# Fitting a minibinder to a GrpB family protein

The site on this bacterial GrpB family protein posed a problem of mixed chemistry: acidic, basic and hydroxyl-bearing side chains lay among hydrophobic ones. A binder covering such a surface has to bury the greasy groups while replacing the hydrogen bonds that polar groups lose with water.

Target sequence: MERPVVVTDYDPQWPIMYEEEKAQILSVIGGKILAIEHIGSTAVPSLGGKPIIDVMVGVRRLYIAKKCIEPLATIGYEYVPQYEVSIPDRRYFRKGPPERHRHLHMIKLGSNFWESHILFRDYLRAHPETAQEYYELKKELAARFGSDSLGFTDAKSEFIESVVKKAQAKKSR

The starting binder had 68 residues and three helices, with a loop between the second and third lying against the target.

Starting sequence: MSAAEALKEHAKKAVENPTLENIEEAMFWHLKLTEKARWAMDESGPENQEELQRIWNKLEKLKKEVLQ

Predicted complex (target, then binder):
Amino acid sequence: MERPVVVTDYDPQWPIMYEEEKAQILSVIGGKILAIEHIGSTAVPSLGGKPIIDVMVGVRRLYIAKKCIEPLATIGYEYVPQYEVSIPDRRYFRKGPPERHRHLHMIKLGSNFWESHILFRDYLRAHPETAQEYYELKKELAARFGSDSLGFTDAKSEFIESVVKKAQAKKSR
Amino acid sequence: MSAAEALKEHAKKAVENPTLENIEEAMFWHLKLTEKARWAMDESGPENQEELQRIWNKLEKLKKEVLQ
């Protein structure tokens, strides 16, 4: 069953929800990880999007994920390995019902994947006009593509890539 | 033609006429689209990944059957 792409206005509770989630995650796997960050649209003030709290944890090596399965299960996360063919440099966990809107992305700290997501977030935090452009684009694409999640993803990726390139150029100065 | 449009077109063709050529063409566009999916995981995470995985699994099954 295809589900429509949902884009909502920013909710100022999102950072609070993230801090609560971070505390739970650290309580069970803090000794196994090197970093934890709020990423995605909910990490950018005034930016709307899907109401999903995306937590990115940094590890030294991705095989650490196997050691995190049982501890994370105690706080409601399930390991979701089926996406690894598409994104082999990430390990993914999500909370089961009712809190399906908590996603954990386990990434090698300092990798291009890690750095690019931090750069994207930080650029949008520093450039509200760009964050507004992204929000308006996402609303337009959600209306245009409806439940076509592949089309939605494809169309917005050019914008995301351009922002990351701008952020990289500023850092290399 | 977008990578998403190309994947949909070629995956449909591979299902309707499962030759190795058609299957591998669909797999090529699948990989092109998954490179883009890395950038957009914040909104197109589980739902998009489920769709991509279903398509890949179907293409792999078809390829296995053709190569028997």
């Amino acid at each position: 069953m295809e589900r429509p792409v949902v884009v909502t206005d920013y909710d100022p509770q999102w950072p609070i929800m993230y801090e609560e989630e971070k505390a739970q995650i650290l309580s069970v796997i803090g000794g196994k990880i090197l970093a934890i960050e709020h990423i995605g649209s909910t990490a950018v003030p005034s930016l709307g999007g899907k109401p999903i709290i995306d937590v990115m944890v940094g590890v030294r090596r991705l095989y650490i994920a196997k050691k995190c399965i049982e501890p994370l299960a105690t706080i409601g996360y399930e390991y979701v390995p089926q996406y690894e063919v598409s994104i082999p440099d990430r390990r993914y966990f999500r909370k089961g019902p009712p809190e399906r809107h908590r996603h954990l992305h386990m990434i090698k700290l300092g990798s291009n994947f890690w750095e690019s997501h931090i750069l994207f977030r930080d650029y949008l935090r520093a450039h509200p006009e760009t964050a507004q452009e992204y929000y308006e684009l996402k609303k337009e694409l959600a209306a245009r593509f409806g439940s076509d999640s592949l089309g939605f993803t494809d169309a917005k990726s050019e914008f995301i890539e351009s922002v990351v390139k701008k952020a990289q150029a500023k850092k290399s100065r | 033609m977008s990578a998403a449009e190309a994947l949909k077109e070629h995956a449909k063709k591979a299902v309707e006429n499962p030759t190795l050529e058609n299957i591998e063409e669909a797999m090529f566009w699948h990989l092109k689209l998954t490179e883009k999916a890395r950038w957009a995981m914040d909104e197109s995470g589980p739902e998009n990944q489920e769709e991509l995985q279903r398509i890949w699994n179907k293409l792999e099954k078809l390829k296995k059957e053709v190569l028997q």

Every structure here was predicted, and every effect comes from a computed assessment of the interface rather than a measurement. Each trial mutated the template, meaning the best binder design so far.

## 1. W39Y

Binder Trp39, in the loop, rested against target Ser116, Ile160 and Val164. The W39Y variant's predicted grip was about as tight as before, so the template stayed. Tyrosine kept Ser116 and gained a backbone hydrogen bond to target His117, perhaps offsetting the lost hydrophobic contacts.

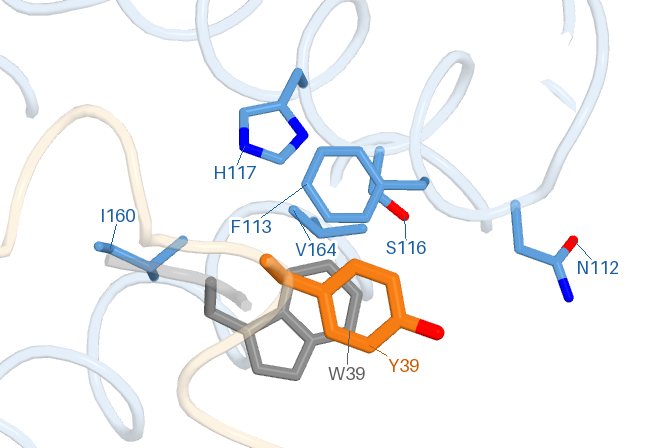
W39Y, with the old side chain gray, the new one orange and target residues, including Ser116, His117, Ile160 and Val164, blue. Dashes in these pictures mark polar contacts in a single prediction; the description keeps to bonds found in a majority of the models.

## 2. E43R

Glu43, in the binder's loop, formed salt bridges with target Lys138 and Lys156 and hydrogen bonds with Ser41 and Lys50. The computed binding call for E43R was a loss. The variant could not be placed reliably, but repulsion between arginine and those lysines is a plausible cause.

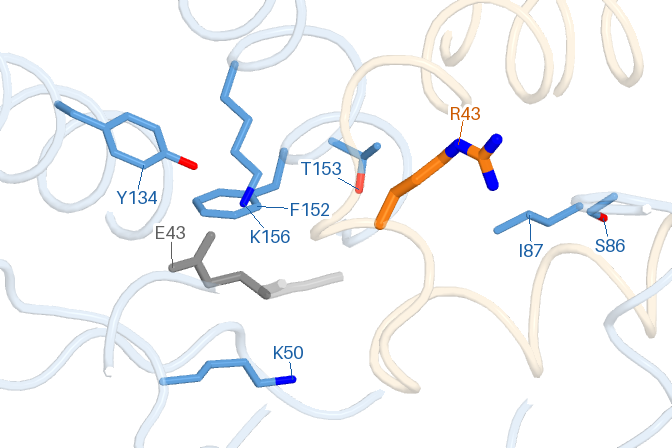
E43R laid onto the earlier design's pose, near target Lys50, Tyr134 and Lys156.

## 3. E50D

Binder Glu50, in helix 3, only grazed target Tyr83. E50D was predicted to bind about as well as the template and was not kept. Aspartate hydrogen-bonded to Tyr83, while binder Asp42 lost a hydrogen bond to target Ser41, possibly an even trade.

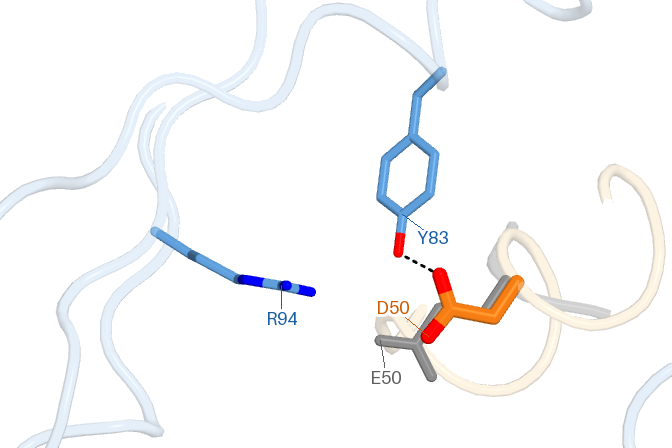
E50D beside target Tyr83 and Arg94.

## 4. H30Q+N48Q

Binder His30, in helix 2, had no lasting target contact, and Asn48, in helix 3, brushed target Ser149 and Thr153. The modelled grip was essentially unchanged, and neither mutation was retained. Gln30 skimmed target Ser86 and Gln48 hydrogen-bonded to Thr153, but contacts lost at binder positions 36, 39 and 42 may have cancelled any benefit.

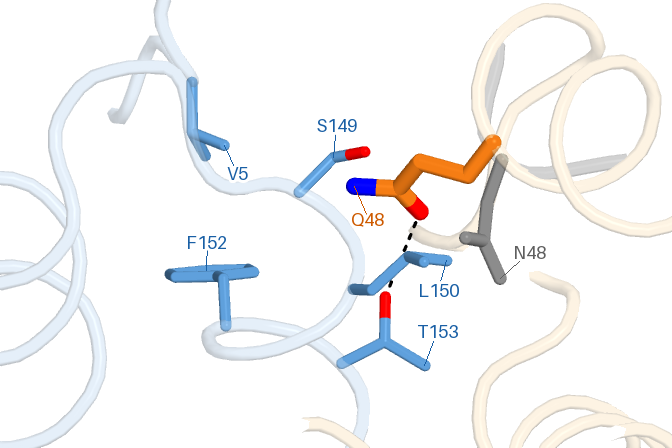
N48Q beside target Ser149, Leu150 and Thr153.

## 5. E47Q

Binder Glu47, in helix 3, had no consistent partner on the target. The binding prediction for E47Q was no real change, leaving the template in place. Glutamine hydrogen-bonded to the backbone of target Arg3, a bond perhaps worth little more than one to water.

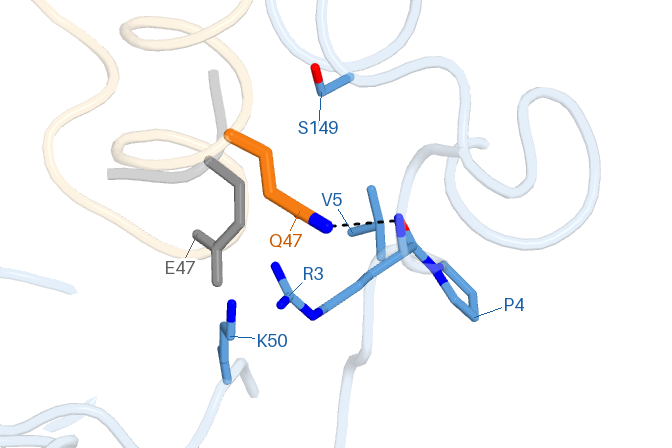
E47Q near target Arg3, Pro4 and Val5.

## 6. Q49M+E51P

In binder helix 3, Gln49 lay against target Tyr83, while Glu51 touched target Leu150 and sat near the like-charged Glu2. The variant was modelled as roughly the template's equal and was set aside. Met49 added contact with target Ile87, and Pro51 kept Leu150 without the charge repulsion. Proline's cost to a helix may have offset these gains.

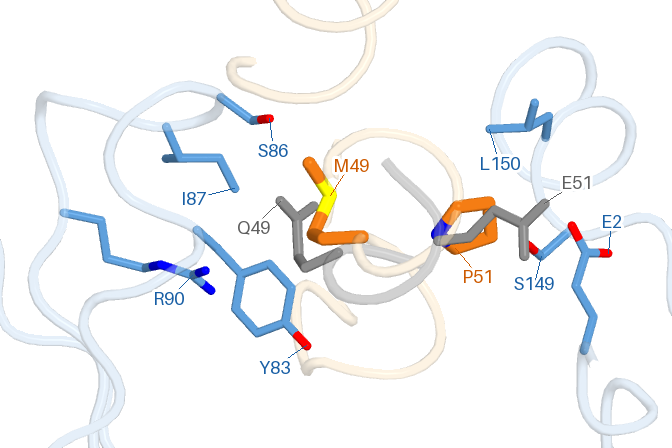
Q49M+E51P with target Glu2, Tyr83, Ile87 and Leu150.

## 7. P46E

Binder Pro46, early in helix 3, made a backbone hydrogen bond to target Tyr83. The P46E variant's predicted grip was tighter, and it became the template. Glutamate formed a salt bridge with target Arg94, hydrogen-bonded to Tyr92 and touched Tyr83 and His103. Its carboxylate probably satisfied polar partners that proline's ring could not.

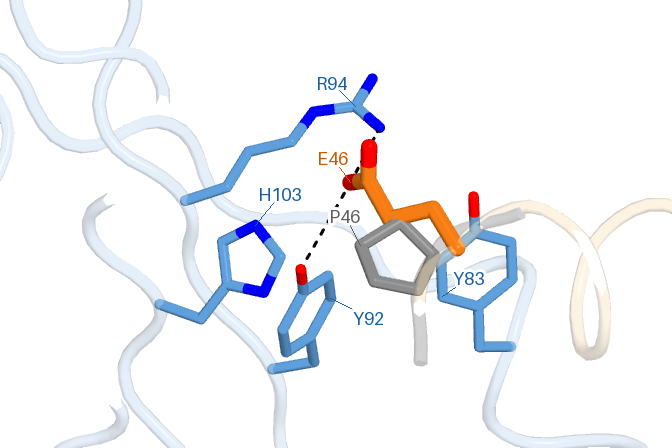
P46E among target Tyr83, Tyr92, Arg94 and His103.

## 8. M41D+Q53L

Met41, in the binder's loop, contacted target Ile87, His105 and Phe113, while binder Gln53, in helix 3, touched target Val85. The computed call was a gain in binding, and both mutations were carried forward. Asp41 occupied a different site, hydrogen-bonding to target Ser41 and Tyr134 and, through its backbone, Lys156. Binder Ala40 now met target His105, and Leu53 lay against target Gln82 and Val85. Either the repositioned loop or leucine's hydrophobic fit could explain the gain.

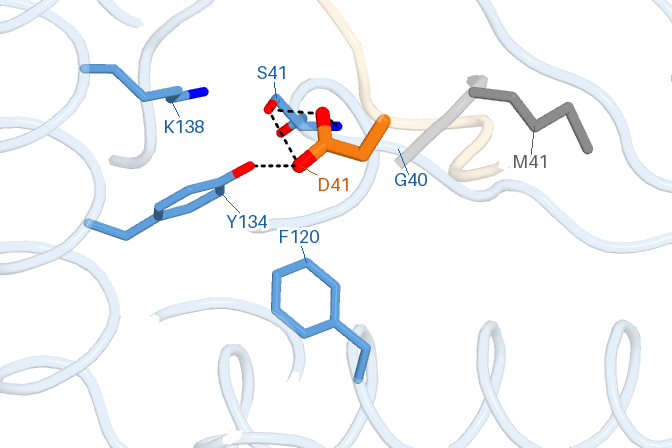
M41D, with the old binder laid onto the new pose, near target Gly40, Ser41, Phe120 and Tyr134.

## 9. L52W

Binder Leu52, in helix 3, sat against target Leu150. L52W was predicted to be a worse binder than the template. Tryptophan kept Leu150 and reached target Ser86, but binder Lys36 and Asp41 lost hydrogen bonds, suggesting that its bulk disturbed the fit elsewhere.

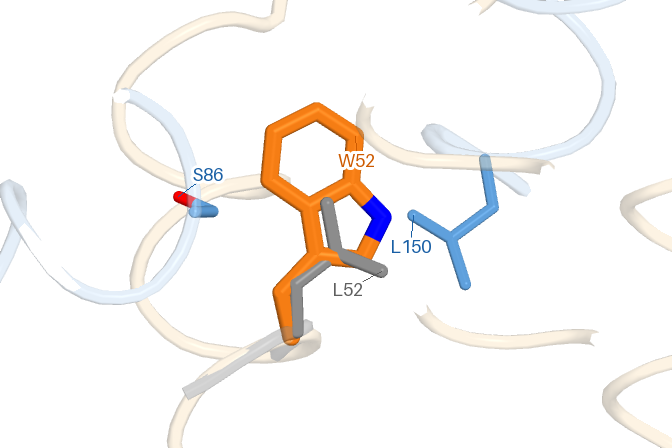
L52W with target Ser86 and Leu150.

## 10. R38Y+Q49I

Arg38, in the binder's loop, touched target Ile87 and formed a salt bridge with Asp89; binder Gln49 contacted target Tyr83 and Ile87. The variant's modelled grip was looser. Ile49 kept the same partners, while Tyr38 added target Phe113 but gave up the salt bridge. That lost charge pair is a plausible cause, although neither mutation was tested alone.

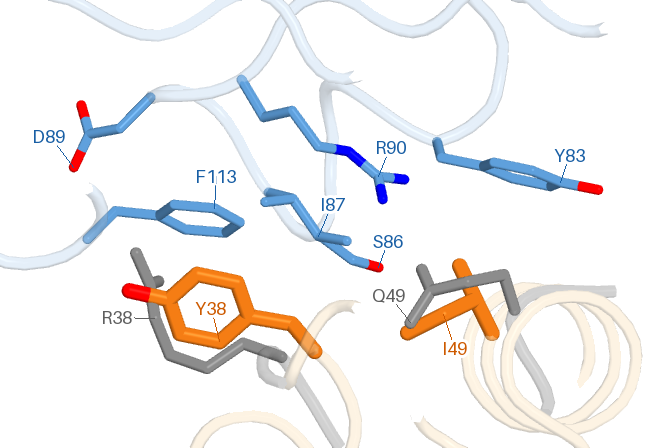
R38Y+Q49I near target Tyr83, Ile87, Asp89 and Phe113.

## 11. E51P+L53P

Binder Glu51 touched target Leu150, and binder Leu53 touched target Gln82 and Val85. The predicted effect on binding was a large loss. Pro51 retained Leu150, while Pro53 exchanged Val85 for target Tyr83. Proline lacks the backbone hydrogen that helices rely on, so two close together probably distorted helix 3, even though Pro51 had been tolerated in trial 6.

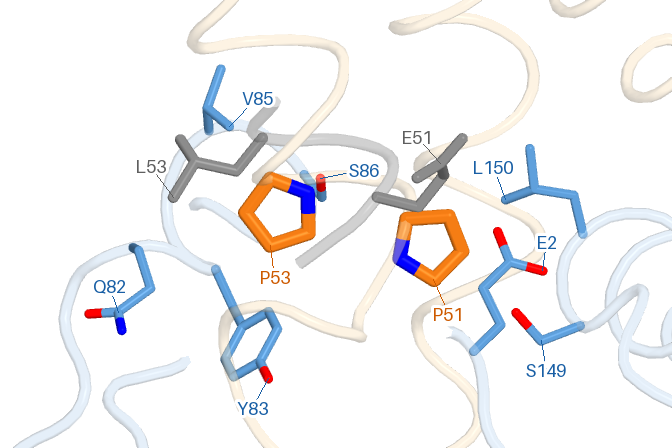
E51P+L53P with target Gln82, Tyr83, Val85 and Leu150.

## 12. E50W

In this template, binder Glu50 hydrogen-bonded to target Tyr83. E50W was expected to bind less well than the template. Tryptophan hardly reached Tyr83, and the bond disappeared. Given the earlier tolerance of aspartate, this position seemed to suit a carboxylate better than a bulky ring.

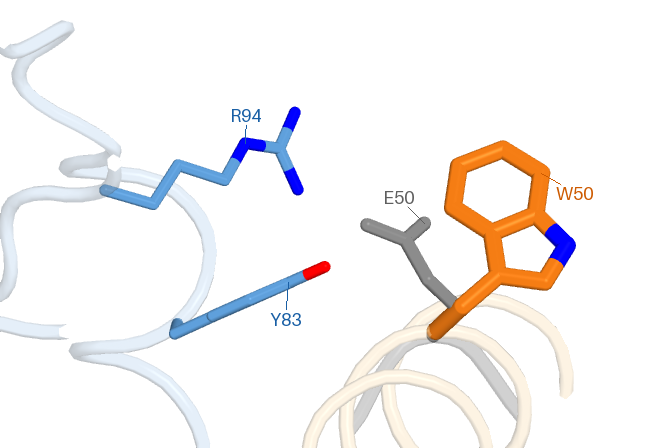
E50W beside target Tyr83 and Arg94.

## 13. E43A

Binder Glu43 still bridged target Lys138 and Lys156, and lay against Gly49, Lys50 and Phe152. The E43A variant's computed grip was looser than before. Alanine held no stable contact with the target. Together with E43R, this suggested that the lysine cluster needed a negative charge within reach.

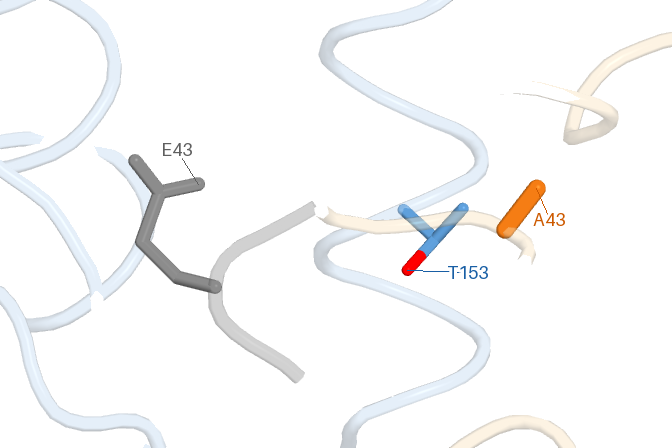
E43A, with the old binder laid onto the new pose, near target Thr153.

## 14. E46Q+L53R

Binder Glu46 engaged target Tyr92, Arg94 and His103, while binder Leu53 covered target Gln82 and Val85. The modelled binding call was a loss. Gln46 hydrogen-bonded to Arg94 and His103 but could not form a salt bridge, and Arg53 lost Val85. The missing charge pair, the missing hydrophobic contact or both may have been responsible.

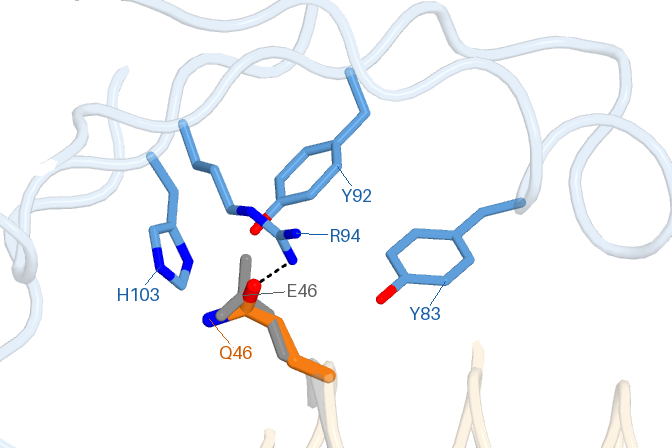
E46Q among target Tyr83, Tyr92, Arg94 and His103.

## 15. N48T

Binder Asn48 by now hydrogen-bonded to target Ser149, Thr153 and the backbone of Leu150. N48T was predicted to bind better than the template and replaced it. Threonine bonded to Thr153 and the Ser149 backbone while nestling against Leu150 and Thr153. Its compact pairing of hydroxyl and methyl groups may have suited this spot better than the amide of asparagine or glutamine.

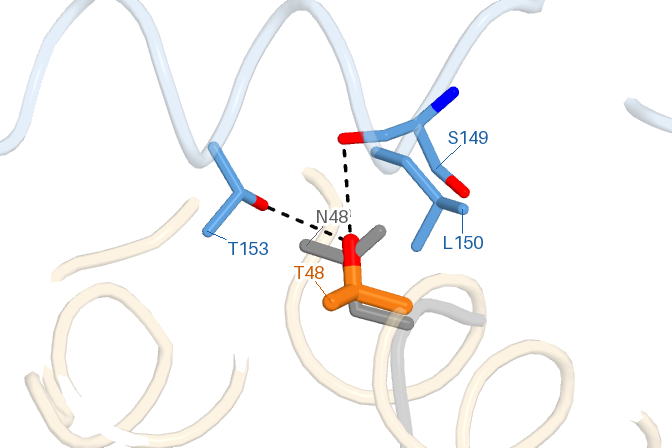
N48T beside target Ser149, Leu150 and Thr153.

## 16. L33M

Binder Leu33, in helix 2, leaned on target Leu150 and Asp154. The L33M variant's modelled grip was tighter, making it the template. Methionine kept both contacts and added target Thr153, probably through its longer, more flexible reach. Binder Lys36 also switched its salt bridge from target Asp154 to Glu161, which may have contributed.

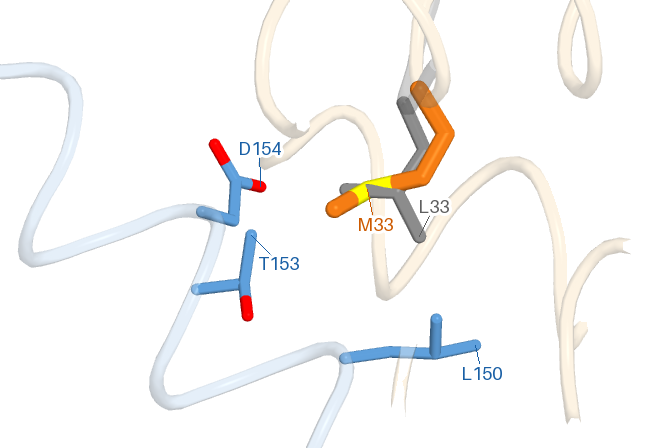
L33M against target Leu150, Thr153 and Asp154.

## 17. A40L

Ala40, in the binder's loop, touched target His105 and made a backbone hydrogen bond to His117. The computed verdict on A40L was no appreciable change in binding, so alanine stayed. Leucine kept those interactions and added target Ile39, Arg90 and Phe113. The contacts do not explain why this brought no benefit.

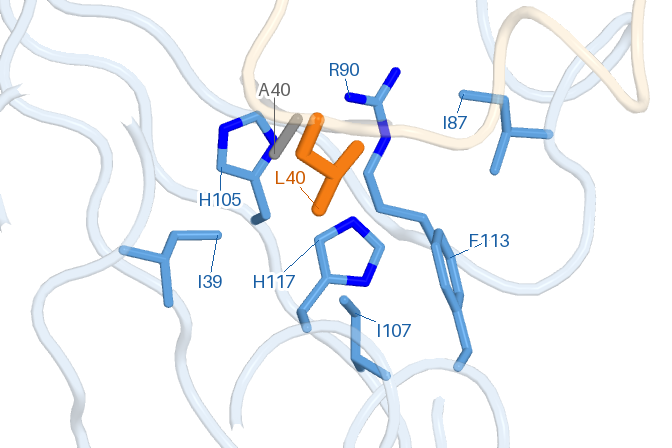
A40L among target Ile39, Arg90, His105, Phe113 and His117.

## 18. S2G

Binder Ser2, just before helix 1, hydrogen-bonded to target Asp154. S2G was predicted to be about as good a binder as the template and was not adopted. Glycine lost the bond, which was perhaps dispensable because the backbones of binder Ala3 and Ala4 also held Asp154.

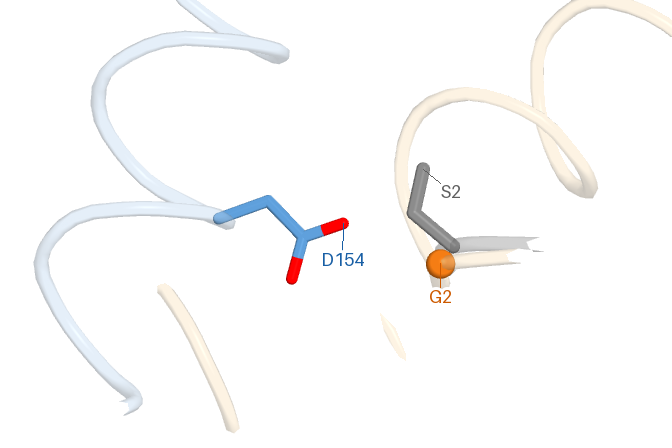
S2G beside target Asp154.

## The resulting design

The best design was the template from trial 16, carrying L33M+M41D+P46E+N48T+Q53L. Its predicted binding was far better than that of the starting design, and its interface was modelled with confidence.

Final sequence: MSAAEALKEHAKKAVENPTLENIEEAMFWHLKMTEKARWADDESGEETQEELLRIWNKLEKLKKEVLQ

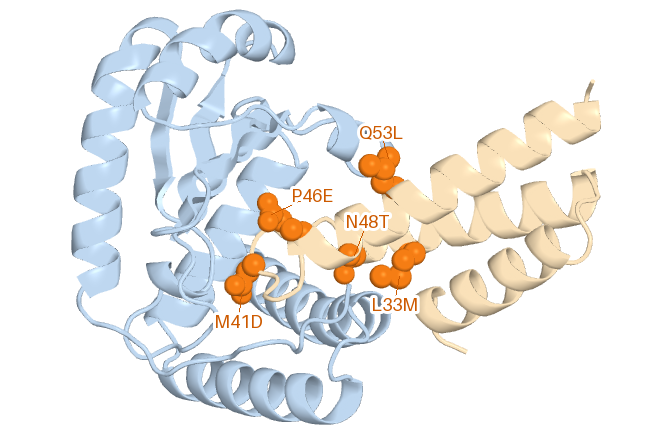
The whole final complex, with the target pale blue, the binder pale orange and side chains that differ from the start as orange spheres.

## What this target wants from a binder

The predictions favored acidic side chains facing the target's basic groups: binder Glu43 against target Lys138 and Lys156, and binder Glu46 against target Arg94 and Tyr92. Around target Leu150 and Thr153, they favored a flexible methionine at binder position 33, a compact threonine at 48 and leucine over tryptophan at 52. An acid at 50 suited target Tyr83.

Binder Asp41, facing target Ser41 and Tyr134, and binder Leu53, facing target Val85, were favored as a pair. Support for binder Arg38 opposite target Asp89 likewise came only from a double mutation.

The predictions argued against removing or reversing the charge at 43, placing tryptophan at 50 or 52, and putting prolines at both 51 and 53. Extra contacts at 40 and 47 made little difference, so matching charge and shape appeared to matter more than simply touching more of the target.